Student: An arginine stands among the mostly hydrophobic side chains of this site on coatomer subunit epsilon, from Plagiorchiida. The target sequence is: MSGFEFIDAFQAYLLGNFQSALKVLQRIRSPDENTKFKIDVLTYRIYIAQKKYGIVLDEVPEDTESIELKLLRITALFFTNPSKRTRLIEELDDIMSGTLNPEDETALVLAATVYLNAGVRSSFHNIFSGSRKSTEDTASRK

The starting minibinder, 63 residues long, is: MKTLKEVIKEKLPDIELSDKEYEFAEKYARENGIDDFEEFIDADNPLALAEVLVVGMIQAANQ

Predicted complex (target, then binder):
Amino acid sequence: MSGFEFIDAFQAYLLGNFQSALKVLQRIRSPDENTKFKIDVLTYRIYIAQKKYGIVLDEVPEDTESIELKLLRITALFFTNPSKRTRLIEELDDIMSGTLNPEDETALVLAATVYLNAGVRSSFHNIFSGSRKSTEDTASRK
Amino acid sequence: MKTLKEVIKEKLPDIELSDKEYEFAEKYARENGIDDFEEFIDADNPLALAEVLVVGMIQAANQ
Repeated sequence: MSGFEFIDAFQAYLLGNFQSALKVLQRIRSPDENTKFKIDVLTYRIYIAQKKYGIVLDEVPEDTESIELKLLRITALFFTNPSKRTRLIEELDDIMSGTLNPEDETALVLAATVYLNAGVRSSFHNIFSGSRKSTEDTASRK
Repeated sequence: MKTLKEVIKEKLPDIELSDKEYEFAEKYARENGIDDFEEFIDADNPLALAEVLVVGMIQAANQ
């Protein structure tokens, strides 16, 4: 049930239909914890796309344990605080070099967003250079 | 209509993807209703651009 509605909202978001995407997300009833988290993350991605960075910074705690929420906050700060961009890129590099689930496409997209807009092209191309790329080249090709 | 590769090379030349990565990115974009790549890039939505490129890179890596 909620899977179809979430996909509909995500496609509306990609097309720039942000109000439609938000309305679809708001109609999802009784989401389990995992679905609720996915809804919240996509909602914050939509706010960033609308340049409503303040909402993200007000609602996402600075001390969150969630890697996706940390990246959402870094993304919002990157666009609102040009003087802090070097520090934010260093923080992003630390996160991406740590124990990150390589299947976490949301985290990869948020990191790529920051790297592309900072002009750190080598970091953008290297977001997949961790265990995924190395493992594919080394372990499974024999 | 221009391909995604052509538009990115014109407007965002610092972005360098392989031909396979461009193929998968363009396929993904079209599957989601993005057909005019000049309009898409001109909208300046950095999250949507990153989504399309990252999916292209993931799918190319899975070949």

How does it meet that arginine?

Tutor: The structures and binding outcomes here are all computational estimates, and none has been measured. The arginine, target R45, forms a salt bridge with E51 on the binder's fourth helix. Along that helix, L47, A50, L53, V54 and M57 cover a surface that includes target I48, V109, T113, F124 and F128. Binder helix 2 rests against target L14, and a binder loop reaches target R121 and H125. Each candidate is compared with the incumbent, the best design so far.

Student: What does E16→L do in that binder loop?

Tutor: It is predicted to be harmless, with no gain, so the incumbent stays. Both residues hydrogen-bond to target H125 through their backbone, which probably explains why the side chain matters little.

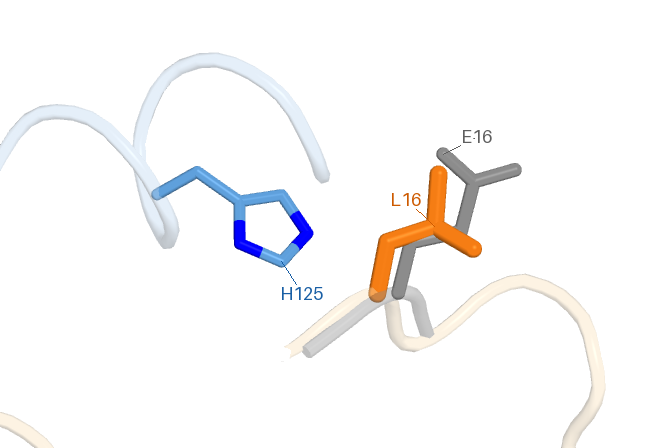
Binder E16→L beside target H125, with the old side chain gray, the new one orange and target residues blue. Each close-up shows one of several predicted models, with close polar atoms joined by dashes; the text follows the consensus of the predictions, so the two can differ.

Student: And E51→Y, on helix 4?

Tutor: Predicted affinity falls sharply, and glutamate stays. Tyrosine still touches target F10 and V109, but gives up target L14 and the salt bridge to R45. A bulky, neutral ring seems a poor partner for the arginine in this space.

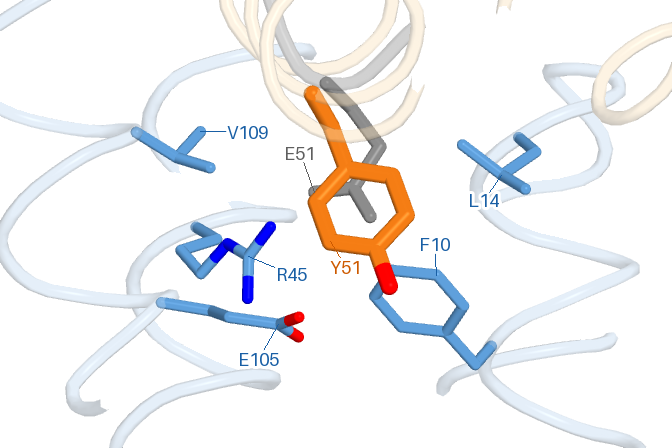
Binder E51→Y with target F10, L14, R45, E105 and V109.

Student: How does D14→Y + I34→M + L47→W fare?

Tutor: It is a poorer predicted binder and is dropped. In the binder's loops, Y14 loses the aspartate's contact with target R121, while M34 settles against target L14. On helix 4, W47 leaves target R45 and reaches A49, T75 and F79, and binder A50 and L53 lose contacts of their own. The large indole may disturb the helix's seating, but no single mutation can be blamed.

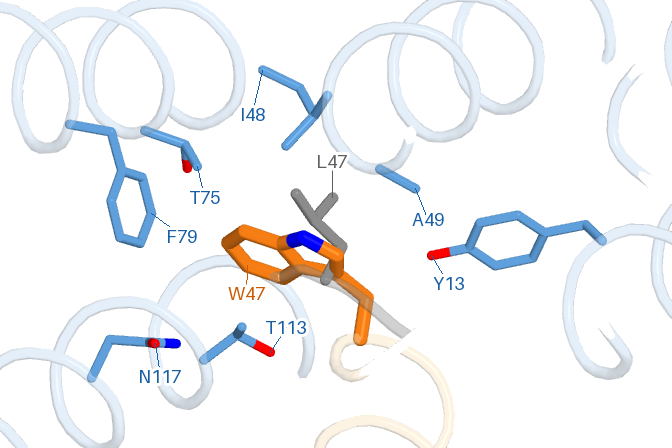
Binder L47→W among target residues including I48, A49, T75, F79 and T113.

Student: What about E31→D, on helix 2?

Tutor: Computed binding hardly moves, so E31 remains. The glutamate has no stable partner, and the shorter aspartate, with the same charge, only grazes target Q11.

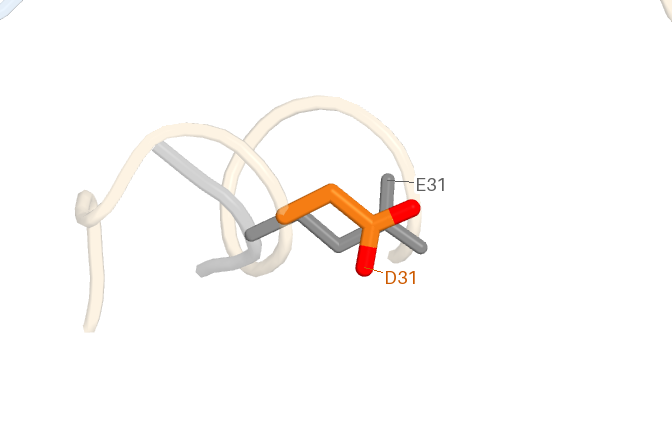
Binder E31→D, with no target residue near enough to draw.

Student: And Q63→N, at the binder's C-terminus?

Tutor: Predicted affinity stays level, and the incumbent stands. Neither amide makes lasting contact with the target, so shortening it presumably changes little.

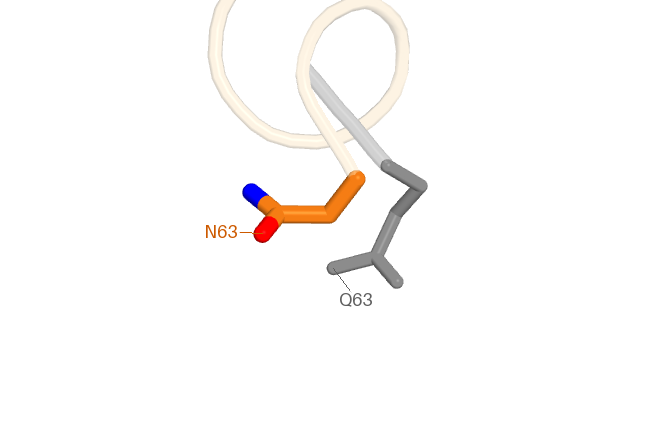
Binder Q63→N, with no target residue within drawing range.

Student: What comes of V55→K, on helix 4?

Tutor: Computed binding goes up, and this candidate becomes the incumbent. Valine has no regular contact here, whereas the long, positive lysine forms a salt bridge with target E105. Binder E51 also gains packing and a hydrogen bond with target Y13, and binder L17 meets target F124. The benefit plausibly comes from the new charge pair together with these adjustments.

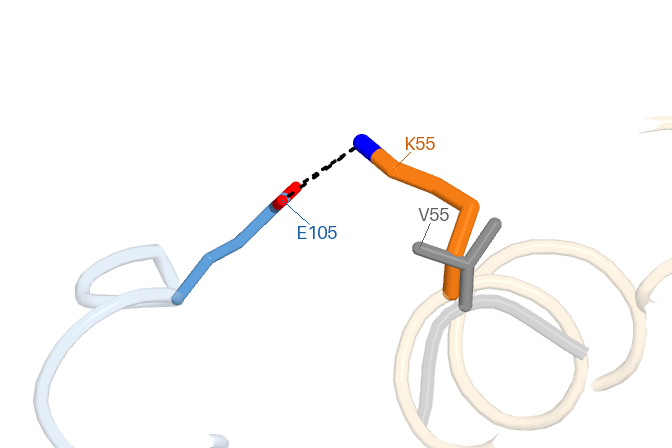
Binder V55→K beside target E105.

Student: With K55 in place, what does L47→Q do?

Tutor: It is predicted to be harmless but no improvement, so leucine stays. Leucine lies against target R45, I48, A49 and T113. Glutamine gives up I48 and A49 while hydrogen-bonding to the side chain and backbone of R45. Elsewhere some contacts disappear, including binder E51's hydrogen bond to target Y13. The polar gains may roughly offset the losses.

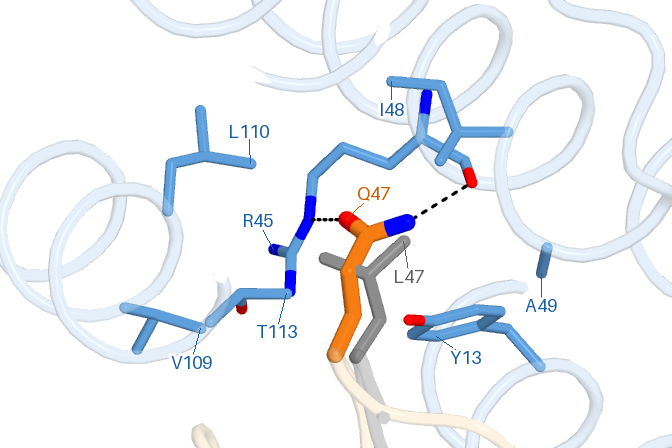
Binder L47→Q among target residues including R45, I48, A49 and T113.

Student: And E16→A + A48→M + A61→Q?

Tutor: Computed binding is about the same, and none is carried forward. Binder A16 keeps the backbone hydrogen bond to target H125. On helix 4, M48 presses against target Y13 and L14, which alanine only brushes, and binder Q61 reaches target F128, although binder E51 loses target F10. Added contact need not improve a prediction.

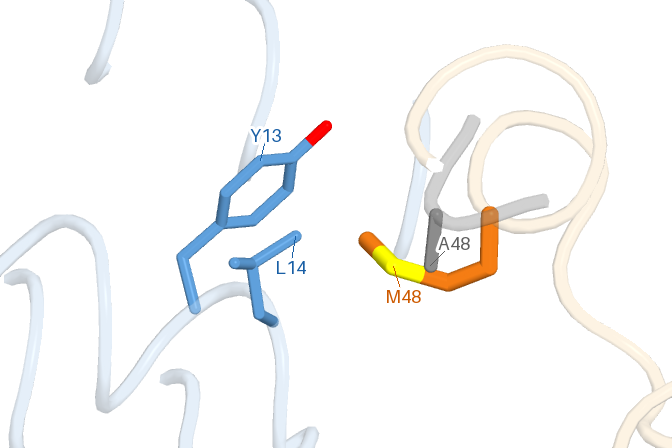
Binder A48→M with target Y13 and L14.

Student: What happens with L47→M?

Tutor: This is a better predicted binder and the new incumbent. Methionine keeps leucine's contacts with target R45, I48, A49 and T113 and extends to L110. Next door, binder P46 now rests on target I48, A49 and K51. A flexible, unbranched hydrophobic chain may fit this recess more easily in the current pose.

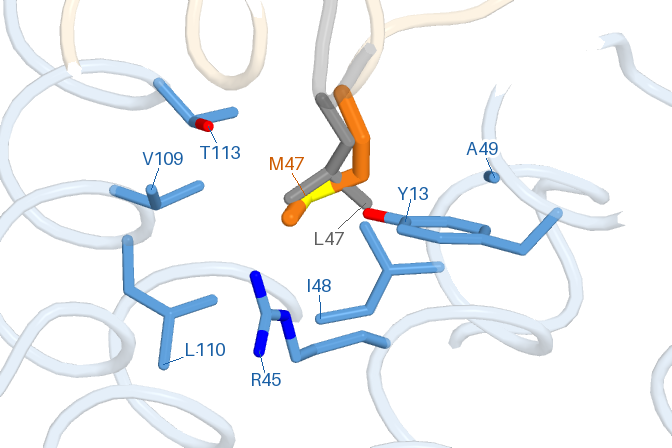
Binder L47→M among target residues including R45, I48, A49, L110 and T113.

Student: How about N45→H + A50→F + E51→T?

Tutor: Predicted affinity rises, and all three mutations enter the incumbent. In the loop before helix 4, binder H45 trades target A49 for Y13 and F18, hydrogen-bonding to Y13's backbone. Where binder A50 touches only target A112 and T113, phenylalanine also reaches V109, L116, F124 and F128, a hydrophobic pocket well suited to an aromatic ring. Binder T51 replaces the salt bridge with hydrogen bonds to target R45 and E105.

The binder also shifts on the target. Its L12 now meets target L116, and its D14 takes over from E16 the backbone hydrogen bond to target H125. Filling the pocket is an attractive explanation, but the gain belongs to the set.

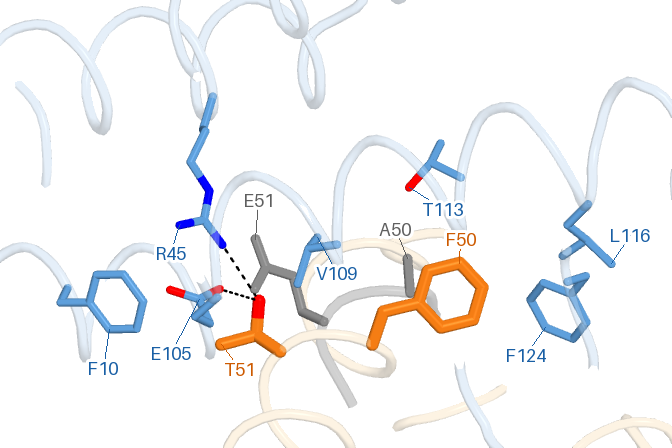
Binder E51→T + A50→F with target residues including R45, E105, V109, L116 and F124.

Student: What does L53→I do on helix 4?

Tutor: Computed binding holds steady, and leucine is retained. Both isomers lean on target F128, which apparently accepts either branching pattern.

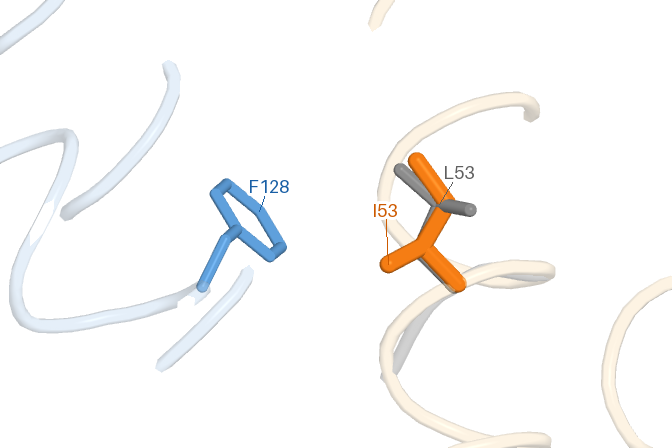
Binder L53→I beside target F128.

Student: And the reversal M47→L?

Tutor: It is predicted to be harmless, though M47 stays in the incumbent. Both residues contact target I48, A49 and V109, with leucine missing T113. In the shifted pose methionine no longer reaches target L110, which may be why its earlier advantage fades.

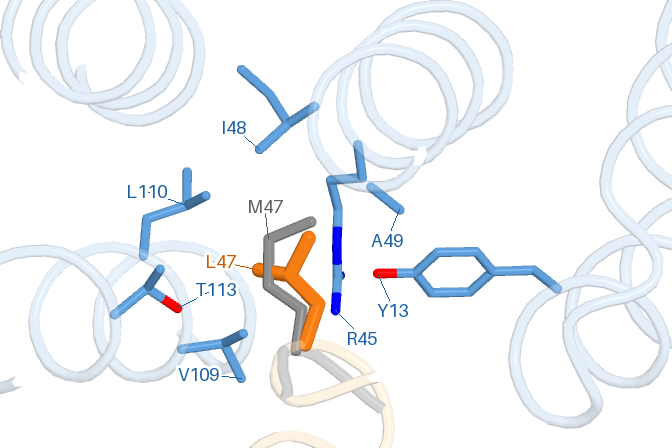
Binder M47→L among target residues including I48, A49, V109 and T113.

Student: What about T51→Q?

Tutor: Predicted affinity is essentially unchanged, so threonine stays. Glutamine preserves the hydrogen bonds to target R45 and E105 and the packing against F10 and L14, apparently doing the same job. Binder K55 regains its salt bridge to target E105, without evident benefit.

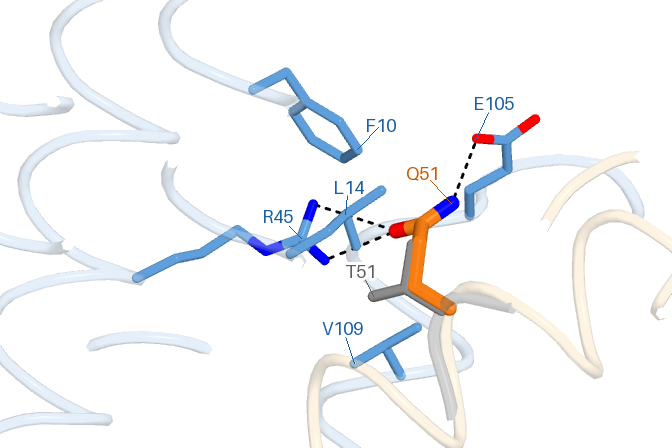
Binder T51→Q with target F10, L14, R45, E105 and V109.

Student: And T51→E, restoring the starting residue?

Tutor: This is neither a better nor a poorer predicted binder, and the incumbent stands. Glutamate swaps threonine's hydrogen bonds for a salt bridge to target R45 and a hydrogen bond to target Y13. Threonine therefore seems unnecessary for the earlier joint gain. Threonine, glutamine and glutamate all make a polar bond to the arginine, which tyrosine, in the starting design, does not.

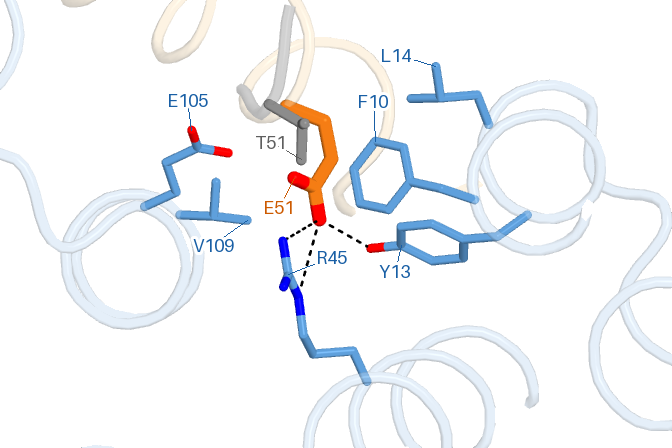
Binder T51→E with target F10, Y13, L14, R45, E105 and V109.

Student: How does D14→N fare in the binder loop?

Tutor: Computed binding goes down, so aspartate is kept. Binder D14 has a salt bridge to target R121, packing against F124 and a backbone hydrogen bond to H125. Asparagine merely skims target S123 and F124, and binder L12 loses target L116. Since the two side chains are similar in size, the negative charge probably anchors this loop.

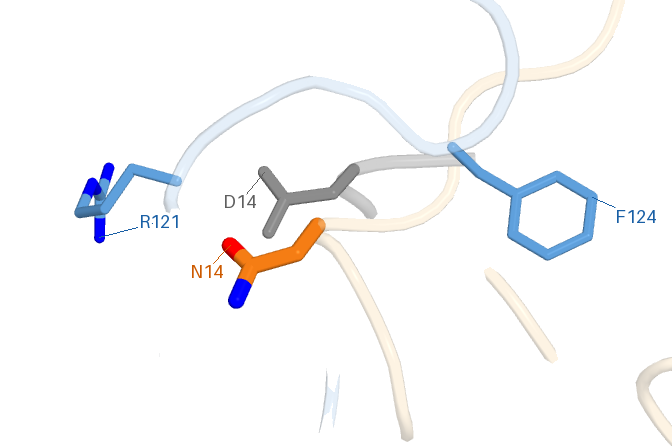
Binder D14→N with target R121 and F124.

Student: What does L12→I + N32→H + F50→V do?

Tutor: It is predicted to be very harmful and is discarded. On helix 2, H32 keeps asparagine's contacts with target Q11 and L14. Binder I12, however, lets go of target L116, and binder V50 touches only V109 of the target pocket that phenylalanine fills. Binder D14 also loses target F124 and H125. An emptied pocket and a loosened loop are likely causes, though this candidate cannot separate them.

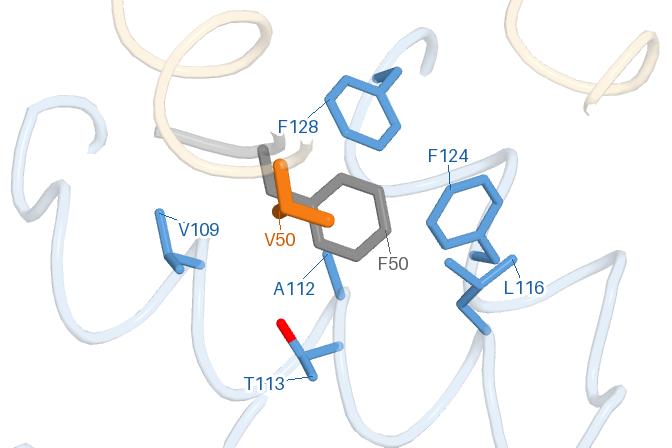
Binder F50→V with target V109, A112, T113, L116, F124 and F128.

Student: Which design is best overall?

Tutor: The one carrying N45→H + L47→M + A50→F + E51→T + V55→K. It is a far better predicted binder than the start, with a confidently modelled interface. Its sequence is: MKTLKEVIKEKLPDIELSDKEYEFAEKYARENGIDDFEEFIDADHPMALFTVLVKGMIQAANQ

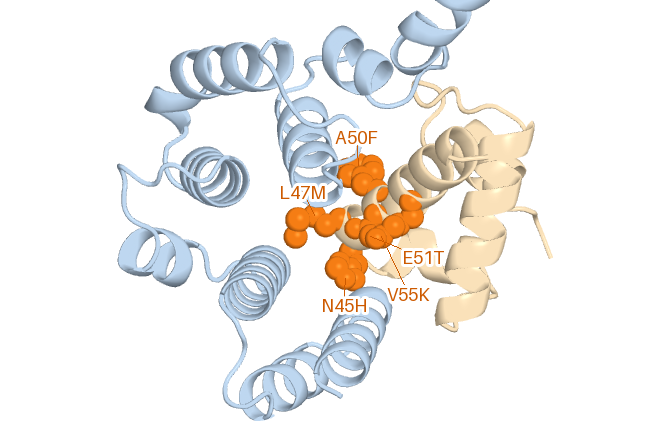
The whole final complex, with the target pale blue, the binder pale orange and side chains that differ from the start as orange spheres.

Student: So what does this target want from a binder?

Tutor: The predictions favor a helix with a hydrophobic face, supported by well-placed polar groups. At binder position 50 they favor phenylalanine in the pocket lined by target V109, L116, F124 and F128, although that evidence comes only from combined mutations. The same caution applies to binder H45 against target Y13 and F18. Binder L53, V54 and M57 add cover over target F128, and position 47 suits methionine or, in the final pose, leucine.

Among the polar positions, the predictions favor aspartate at binder 14 for target R121, and threonine, glutamine or glutamate at binder 51 for target R45. Lysine at binder 55, near target E105, is predicted to be helpful, though its salt bridge comes and goes.

They disfavor tyrosine at binder 51 and loss of the charge at 14 and, less certainly, tryptophan at 47 or valine at 50. The mutations tried at binder 16, 31, 48, 53, 61 and 63 make little computed difference.